Interviewer: The target is the addiction module toxin RelE: MSEPPDPDFYTIEVEPEVRTWLATLSLPDYRAAERFADRLAIDGPAMPFPLASHLGDGLRELRIGPMRVTYWFAPQRRAVLLTVFRKTRMRERDEVLRAQRARKLCEAEHTPADEHALYSRDEEA

The starting binder is a nanobody: DVQLQASGGGSVQAGGSLRLSCVASQNITKFRAIGWYRQVPGSQRERVALIYNDLPTIAGSVEGRFTISRDNAKNSIYLQMNNLKPEDSAVYYCRASGRTAYWGQGTQVTVSS

A model of the two together, with the target as the first chain:
């Protein structure tokens, strides 16, 4: 059970797909993803384009180079990272639909996704 | 318990500079976030600058004029404030985010035109 978050910052949680993806990254790529997650924790809903954008119906995405990480804001100041995909013209609509389904499942479960160890992995790799 | 001691405030004319210091009673590298907020009477405290997981951030209203830095050996953070404007007048507080938020007592900055 994670401690209550500092009310000035969002807690970043990751669904299994995103956790698996983060574990595959080189150290430089992981550090890039970490900076986006840190900015999201600091700014929350105010995180600006082009770093983040809206996908409709409360779904949003982080824009990390060629990668997109979808997320939504859950109760209690949580930002939950749902799916990840490489941006291409041909797949974006399908990826938005897939992320909407993942959000609905996340919301229906009523339990927090695991807080990813963005604070604990970096120096040991 | 964490204690934060802010200092370095004072009166300065517009265009001037001040450097604020905040000393923590324990190792500052253990905090998820540490930084500076300011408050004008009758308003909410607003974030000015902070270091979050080694990432320094600066509020847009002071970007290019204020710089945050950290000295881990002295358990201190600093806010260098340049080209000060009357609207920068406020009580400046240092804040650390551990299990809960810890606040210093603040230091007054007054910028006259």
């Amino acid at each position: 059970m994670s401690e209550p978050p500092d009310p000035d910052f969002y807690t970043i949680e990751v669904e299994p797909e995103v956790r698996t993806w983060l574990a595959t990254l080189s150290l430089p790529d992981y550090r890039a993803a970490e900076r986006f997650a840190d900015r999201l924790a600091i700014d929350g809903p105010a995180m600006p384009f082009p770093l983040a954008s809206h996908l409709g119906d409360g779904l949003r995405e982080l824009r990390i180079g060629p990668m997109r990480v979808t997320y939504w804001f859950a109760p209690q100041r949580r930002a939950v990272l749902l799916t990840v995909f490489r941006k291409t013209r041909m797949r974006e609509r399908d990826e938005v639909l897939r992320a909407q389904r993942a959000r609905k499942l996340c919301e229906a479960e009523h339990t927090p996704a695991d807080e990813h160890a963005l604070y604990s992995r970096d120096e040991e790799a | 318990d964490v204690q934060l001691q802010a200092s370095g405030g004072g009166s300065v004319q517009a265009g001037g500079s001040l450097r604020l210091s905040c000393v923590a009673s324990q190792n500052i590298t253990k905090f998820r976030a540490i930084g500076w907020y300011r408050q004008v009477p009758g308003s909410q405290r607003e974030r000015v600058a902070l270091i979050y997981n080694d990432l320094p951030t600066i509020a847009g209203s002071v970007e290019g004029r204020f710089t945050i830095s950290r000295d881990n050996a002295k358990n201190s953070i600093y806010l260098q404030m340049n080209n000060l404007k009357p609207e920068d007048s406020a009580v400046y507080y240092c804040r650390a985010s551990g299990r809960t938020a810890y606040w210093g007592q603040g230091t007054q900055v007054t910028v006259s035109s």

Where do they meet?

Designer: At an acidic target loop carrying Glu3, Asp6, Asp8 and Phe9, and a helix carrying Asp38, Ala41 and Ile42. The binder's CDR3 and framework residues Tyr37 and Arg47 meet the loop's acids, while CDR2 covers Phe9 and the helix. Numbering is sequential along each chain. All structures and binding outcomes here are computed, not measured in a lab.

Interviewer: Does the Y52M mutant hold onto the target as well as the baseline, our starting design?

Designer: No, it is predicted to hold on far less well. The binder's Tyr52, in CDR2, lies against target Phe9, Asp38, Ala41 and Ile42, spanning loop and helix. The mutant has no reliable pose, but flexible methionine is plausibly a poor substitute for that flat ring.

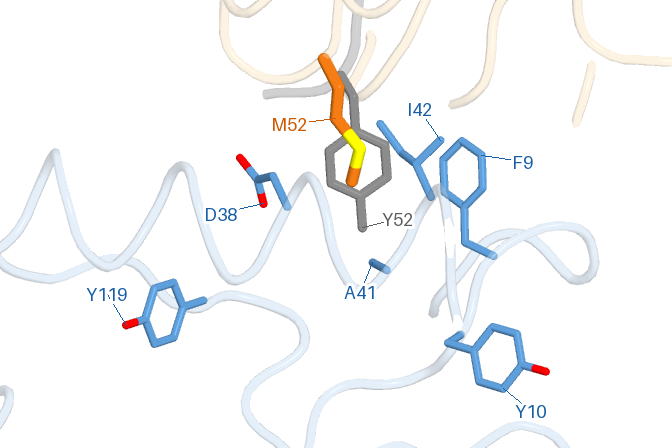
Y52M, with the old side chain gray, the new one orange, and target residues including Phe9, Asp38, Ala41 and Ile42 blue. In every panel, a dashed line is a polar contact in that particular model; the text counts only contacts that most of the models share.

Interviewer: Would you keep or drop Y52R with R99E?

Designer: Drop it; predicted binding suffers badly, and the pose is uncertain. One edit puts a charge on a largely hydrophobic patch. The other turns CDR3's Arg99, which pairs with target Glu3, into an acid. Either could be responsible.

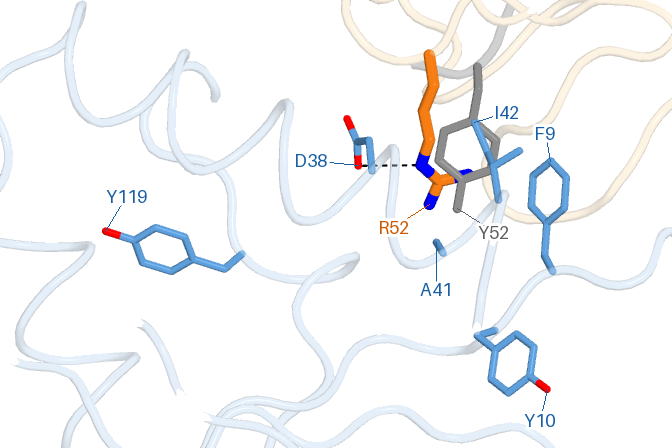
Y52R beside target Phe9, Asp38, Ala41 and Ile42.

Interviewer: Is Y52F with L55V likely to harm binding?

Designer: Yes, it is predicted to be harmful. Phenylalanine keeps the ring but lacks the hydroxyl, while valine shortens CDR2's Leu55, which only grazes target Arg35, Asp38 and Ile42. With paired edits and no dependable pose, I can't assign the loss.

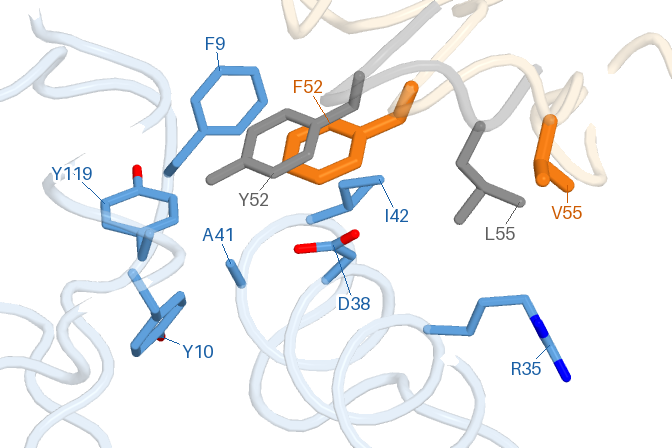
Y52F and L55V with target Phe9, Arg35, Asp38 and Ile42.

Interviewer: Would I regret ordering R95F?

Designer: Probably; modelled binding gets worse. The binder's Arg95, in CDR3, forms a salt bridge with target Asp6 and rests against Asp8. The mutant's placement is unclear, but phenylalanine cannot supply the positive charge those acids appear to favor.

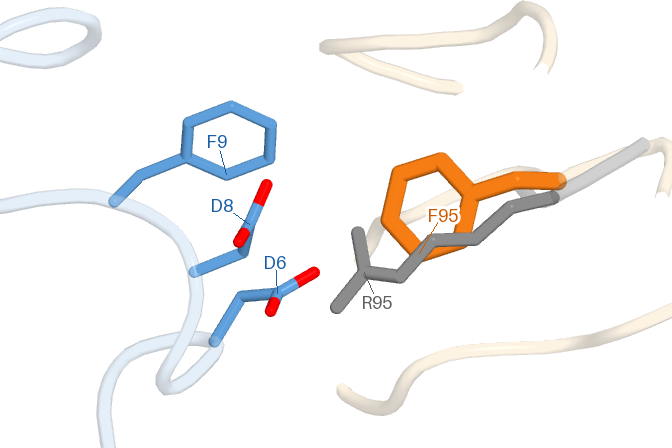
R95F, laid onto the earlier design's pose, near target Asp6, Asp8 and Phe9.

Interviewer: Is the L50Y and L55F mutant stronger or weaker than the baseline?

Designer: Weaker, by prediction, with no convincing pose. CDR2's Leu50 sits against target Phe9, and Leu55 skims the helix. Two aromatic rings may crowd that surface, though their effects can't be separated.

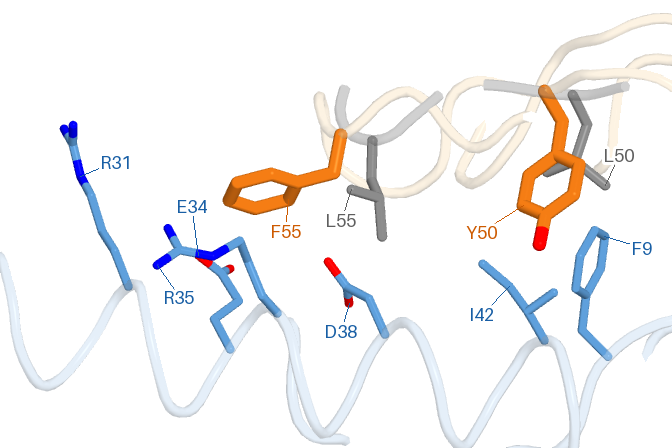
L50Y and L55F near target Phe9, Arg35, Asp38 and Ile42.

Interviewer: How would you classify I34L with P56I: enhancing, neutral or detrimental?

Designer: Enhancing for predicted affinity, so this becomes the baseline. Neither position, in CDR1 and CDR2 respectively, steadily touches the target before or after. Elsewhere, the binder's Leu50 gains packing on target Ile42 and Leu55 on Asp38, while Arg47 loses a hydrogen bond to the backbone of target Asp8. Perhaps CDR2 settles differently, but neither edit can take sole credit.

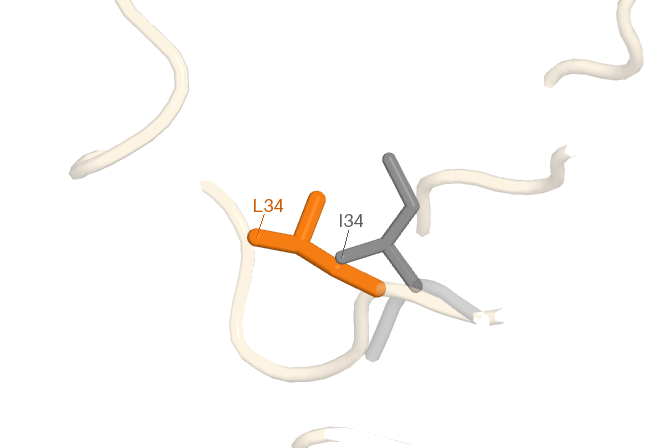
I34L, with no target residue close enough to be drawn.

Interviewer: With R95Y and R99Y, does the binder hold on as well as before?

Designer: No, its predicted grip is much weaker, and no pose is trustworthy. In this baseline, Arg95 bridges to target Asp6 and Asp8, while Arg99 lies against Glu3 and pairs with Glu123. Removing both positive charges probably leaves these acids poorly matched.

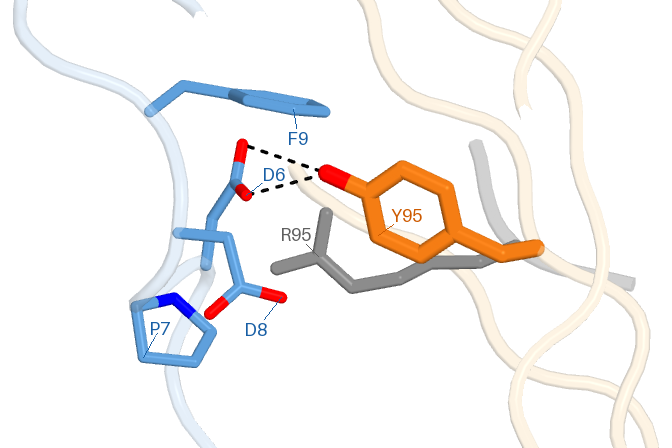
R95Y beside target Asp6, Pro7, Asp8 and Phe9.

Interviewer: Keep or drop T29R with L50M?

Designer: Drop it; computed binding suffers. CDR1's Thr29 has no steady contact, and arginine there just brushes target Asp122 and Glu124. Met50 retains leucine's contacts with target Phe9 and Ile42, but the binder's Leu55 loses its packing on Asp38. That might reflect a disturbed CDR2, from either edit.

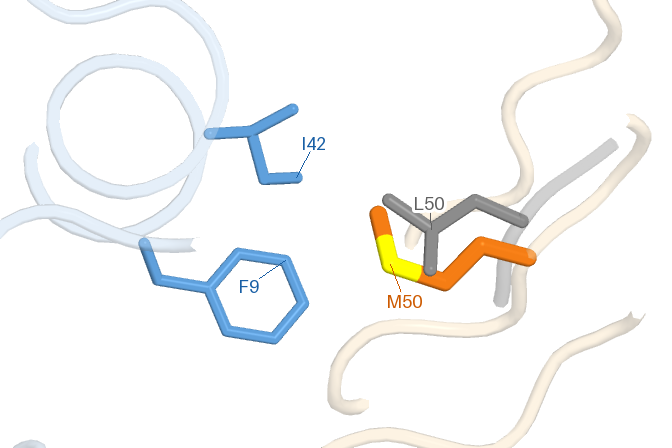
L50M beside target Phe9 and Ile42.

Interviewer: Is R32V with Y52W likely to be harmful?

Designer: Yes, very harmful in the prediction, which finds no settled pose. CDR1's Arg32 only grazes target Asp122, whereas Tyr52 is central, so I suspect tryptophan fits poorly between loop and helix. The pairing leaves that unproven.

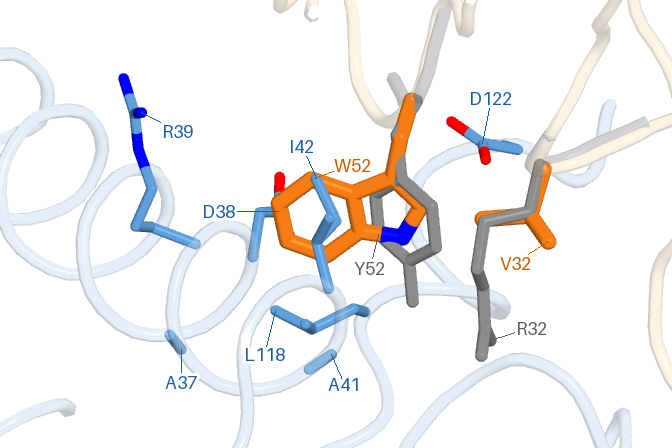
Y52W and R32V, laid onto the earlier design's pose, near target Asp38, Ala41, Ile42 and Asp122.

Interviewer: Is G98Y something I'd regret ordering?

Designer: No, it improves predicted binding and joins the baseline. Neither glycine nor tyrosine at this CDR3 position makes steady target contact, but the binder's nearby Thr100 gains a hydrogen bond to target Glu3. Replacing glycine restricts the backbone, which may help position the loop.

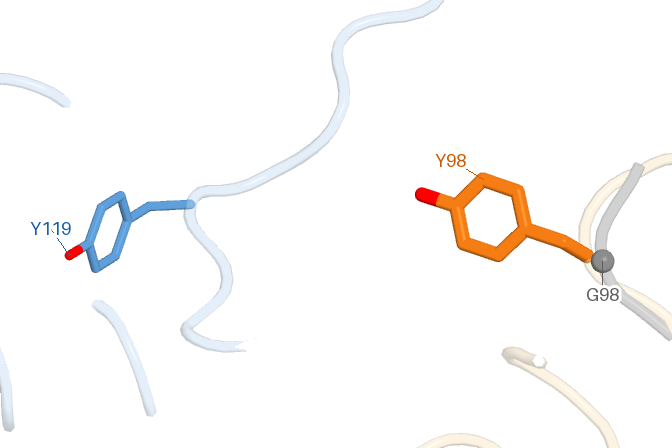
G98Y with target Tyr119.

Interviewer: Stronger or weaker with L50Y and S97G?

Designer: Much weaker, as modelled, and the pose is unresolved. Leu50 now touches both target Phe9 and Ile42, where tyrosine may be too bulky. Glycine also removes the hydroxyl of CDR3's Ser97, a hydrogen-bond partner of target Asp6. Both could contribute.

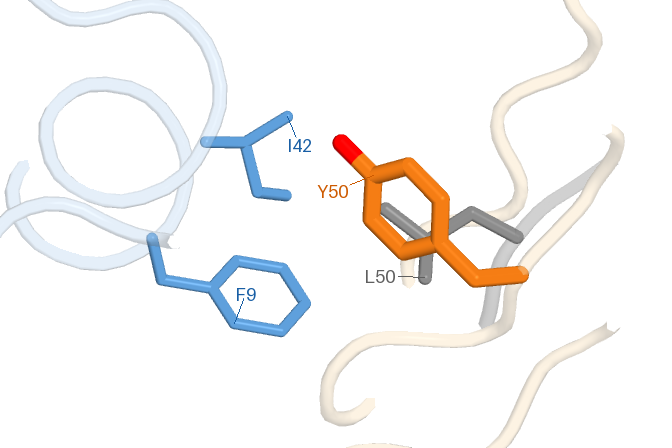
L50Y beside target Phe9 and Ile42.

Interviewer: Classify L55V alone: enhancing, neutral or detrimental?

Designer: About neutral for predicted affinity, so the baseline stays. Leu55 lies along target Asp38, Arg39 and Ile42. Valine meets Arg35 and Ile42 instead, and the binder's Thr57 picks up Ile42, perhaps compensating. This casts suspicion on Y52F in the earlier pair, although the baseline has since changed.

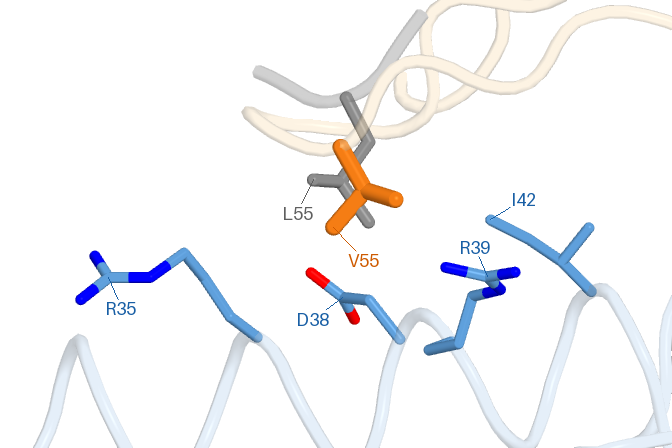
L55V beside target Arg35, Asp38, Arg39 and Ile42.

Interviewer: Does the N53I mutant hold on as well as the baseline?

Designer: No, it is expected to hold on far less well. CDR2's Asn53 sits against target Asp38 and hydrogen-bonds to it. Isoleucine's side chain cannot make that bond, and it contacts target Arg121 instead. This single edit suggests that Asp38 needs a polar partner.

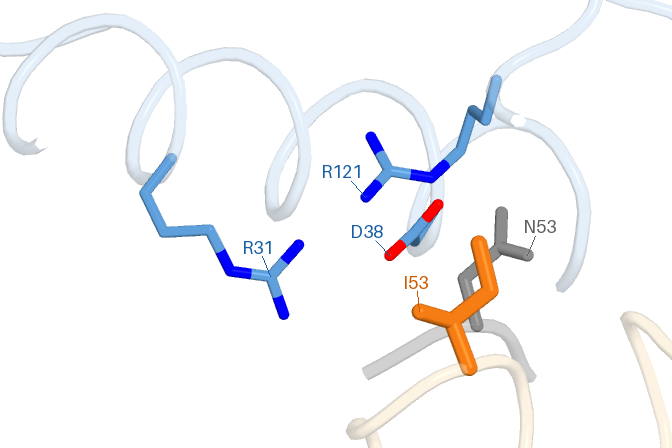
N53I with target Arg31, Asp38 and Arg121.

Interviewer: Would you keep T57V with R99S?

Designer: Either way; predicted binding hardly shifts, so neither is carried forward. Binder position 57 trades a glancing contact with target Arg39 for one with Ile42. Arg99 only skims the target from Glu3 to Asp6 in this baseline, while serine hydrogen-bonds to Glu3 and makes a backbone-to-backbone bond with Asp6. Charge at 99 seems dispensable here.

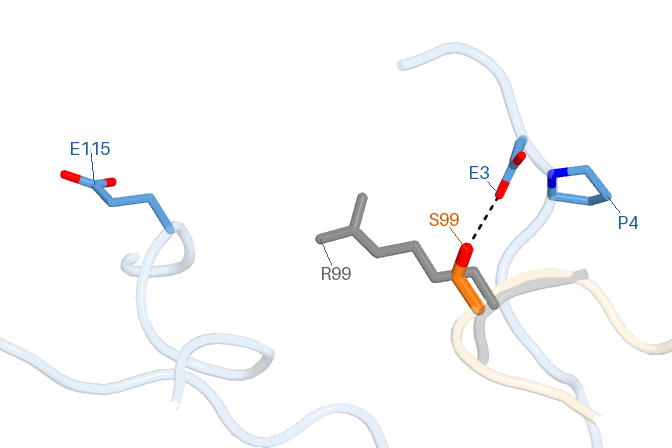
R99S near target Glu3, Pro4 and Glu115.

Interviewer: Is L55I with R95K likely to do harm?

Designer: No, it is predicted to be beneficial, and both edits enter the baseline. Ile55 keeps leucine's contacts with target Asp38, Arg39 and Ile42. Lys95 forms salt bridges with both Asp6 and Asp8, where arginine in the preceding baseline bridges to Asp6 and only packs against Asp8. The binder's Ser97 and Ala101 gain packing on Asp6, and Thr100 exchanges its hydrogen bond to Glu3 for packing. Lysine may let CDR3 sit closer, but the edits share the credit.

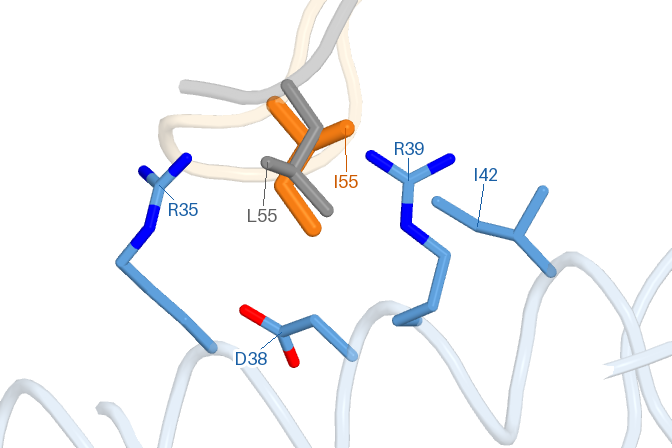
L55I beside target Arg35, Asp38, Arg39 and Ile42.

Interviewer: Would I regret ordering L50K with A101M?

Designer: Probably; computed binding gets much worse, without a credible pose. Lysine brings a charge to where Leu50 meets hydrophobic target Phe9 and Ile42. Methionine may also be too large where CDR3's Ala101 touches target Asp6.

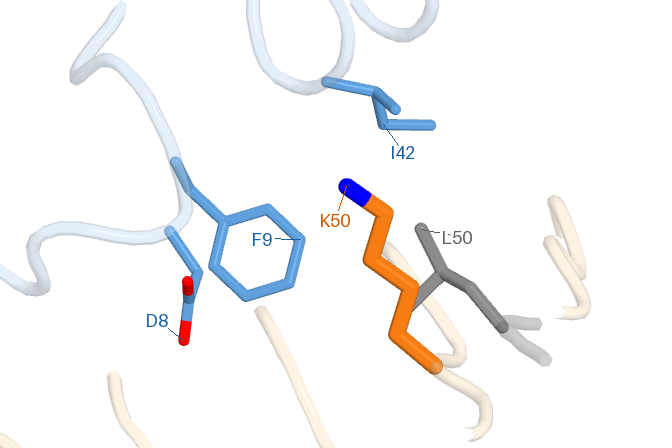
L50K near target Asp8, Phe9 and Ile42.

Interviewer: Is the L50W mutant stronger or weaker than the baseline?

Designer: Far weaker, the prediction says. Tryptophan keeps leucine's contact with target Phe9 but loses Ile42. The binder's Arg47 drops from a salt bridge to mere packing with target Asp8, and Ala101 loses Asp6. The large ring seems to disturb the fit well beyond its own position.

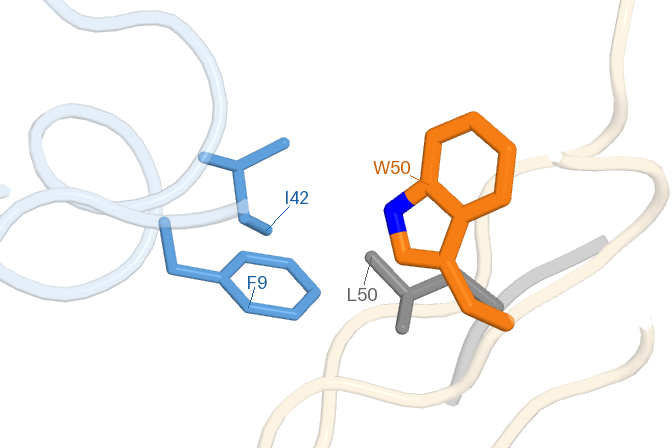
L50W beside target Phe9 and Ile42.

Interviewer: Which design comes out best overall?

Designer: The one carrying I34L, L55I, P56I, R95K and G98Y: DVQLQASGGGSVQAGGSLRLSCVASQNITKFRALGWYRQVPGSQRERVALIYNDIITIAGSVEGRFTISRDNAKNSIYLQMNNLKPEDSAVYYCKASYRTAYWGQGTQVTVSS

Its predicted binding is far better than the start's, though confidence in the modelled interface is only moderate.

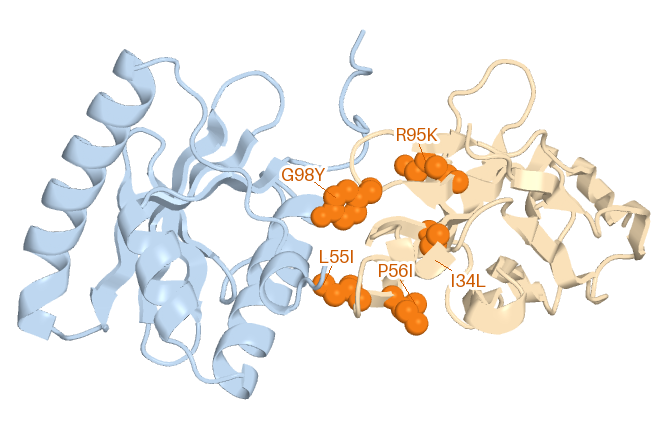
The whole final complex, with the target pale blue, the binder pale orange, and side chains that differ from the start as orange spheres.

Interviewer: So what does this target want from a binder?

Designer: The predictions favor positive and polar partners for its acidic loop. The binder's Lys95 pairs with target Asp6 and Asp8, Ser97 hydrogen-bonds to Asp6, and Tyr37 and Arg47 engage Asp8. The binder's Arg32 and Arg99 also reach target Glu115 in the final model, though serine appears tolerable at 99.

Over target Phe9 and the helix, they favor a closely sized hydrophobic surface: binder Leu50, Tyr52 and a branched aliphatic residue at 55, with Asn53 bonding to target Asp38. Positions without steady contact matter too, as Tyr98 and the Leu34 and Ile56 pair suggest.

They argue against aromatics at 95, a hydrophobic replacement for Asn53, and bulk or charge at 50. Every mutant replacing Leu50 or Tyr52 also fares worse, although many carry another edit, so the predictions favor leaving both in place.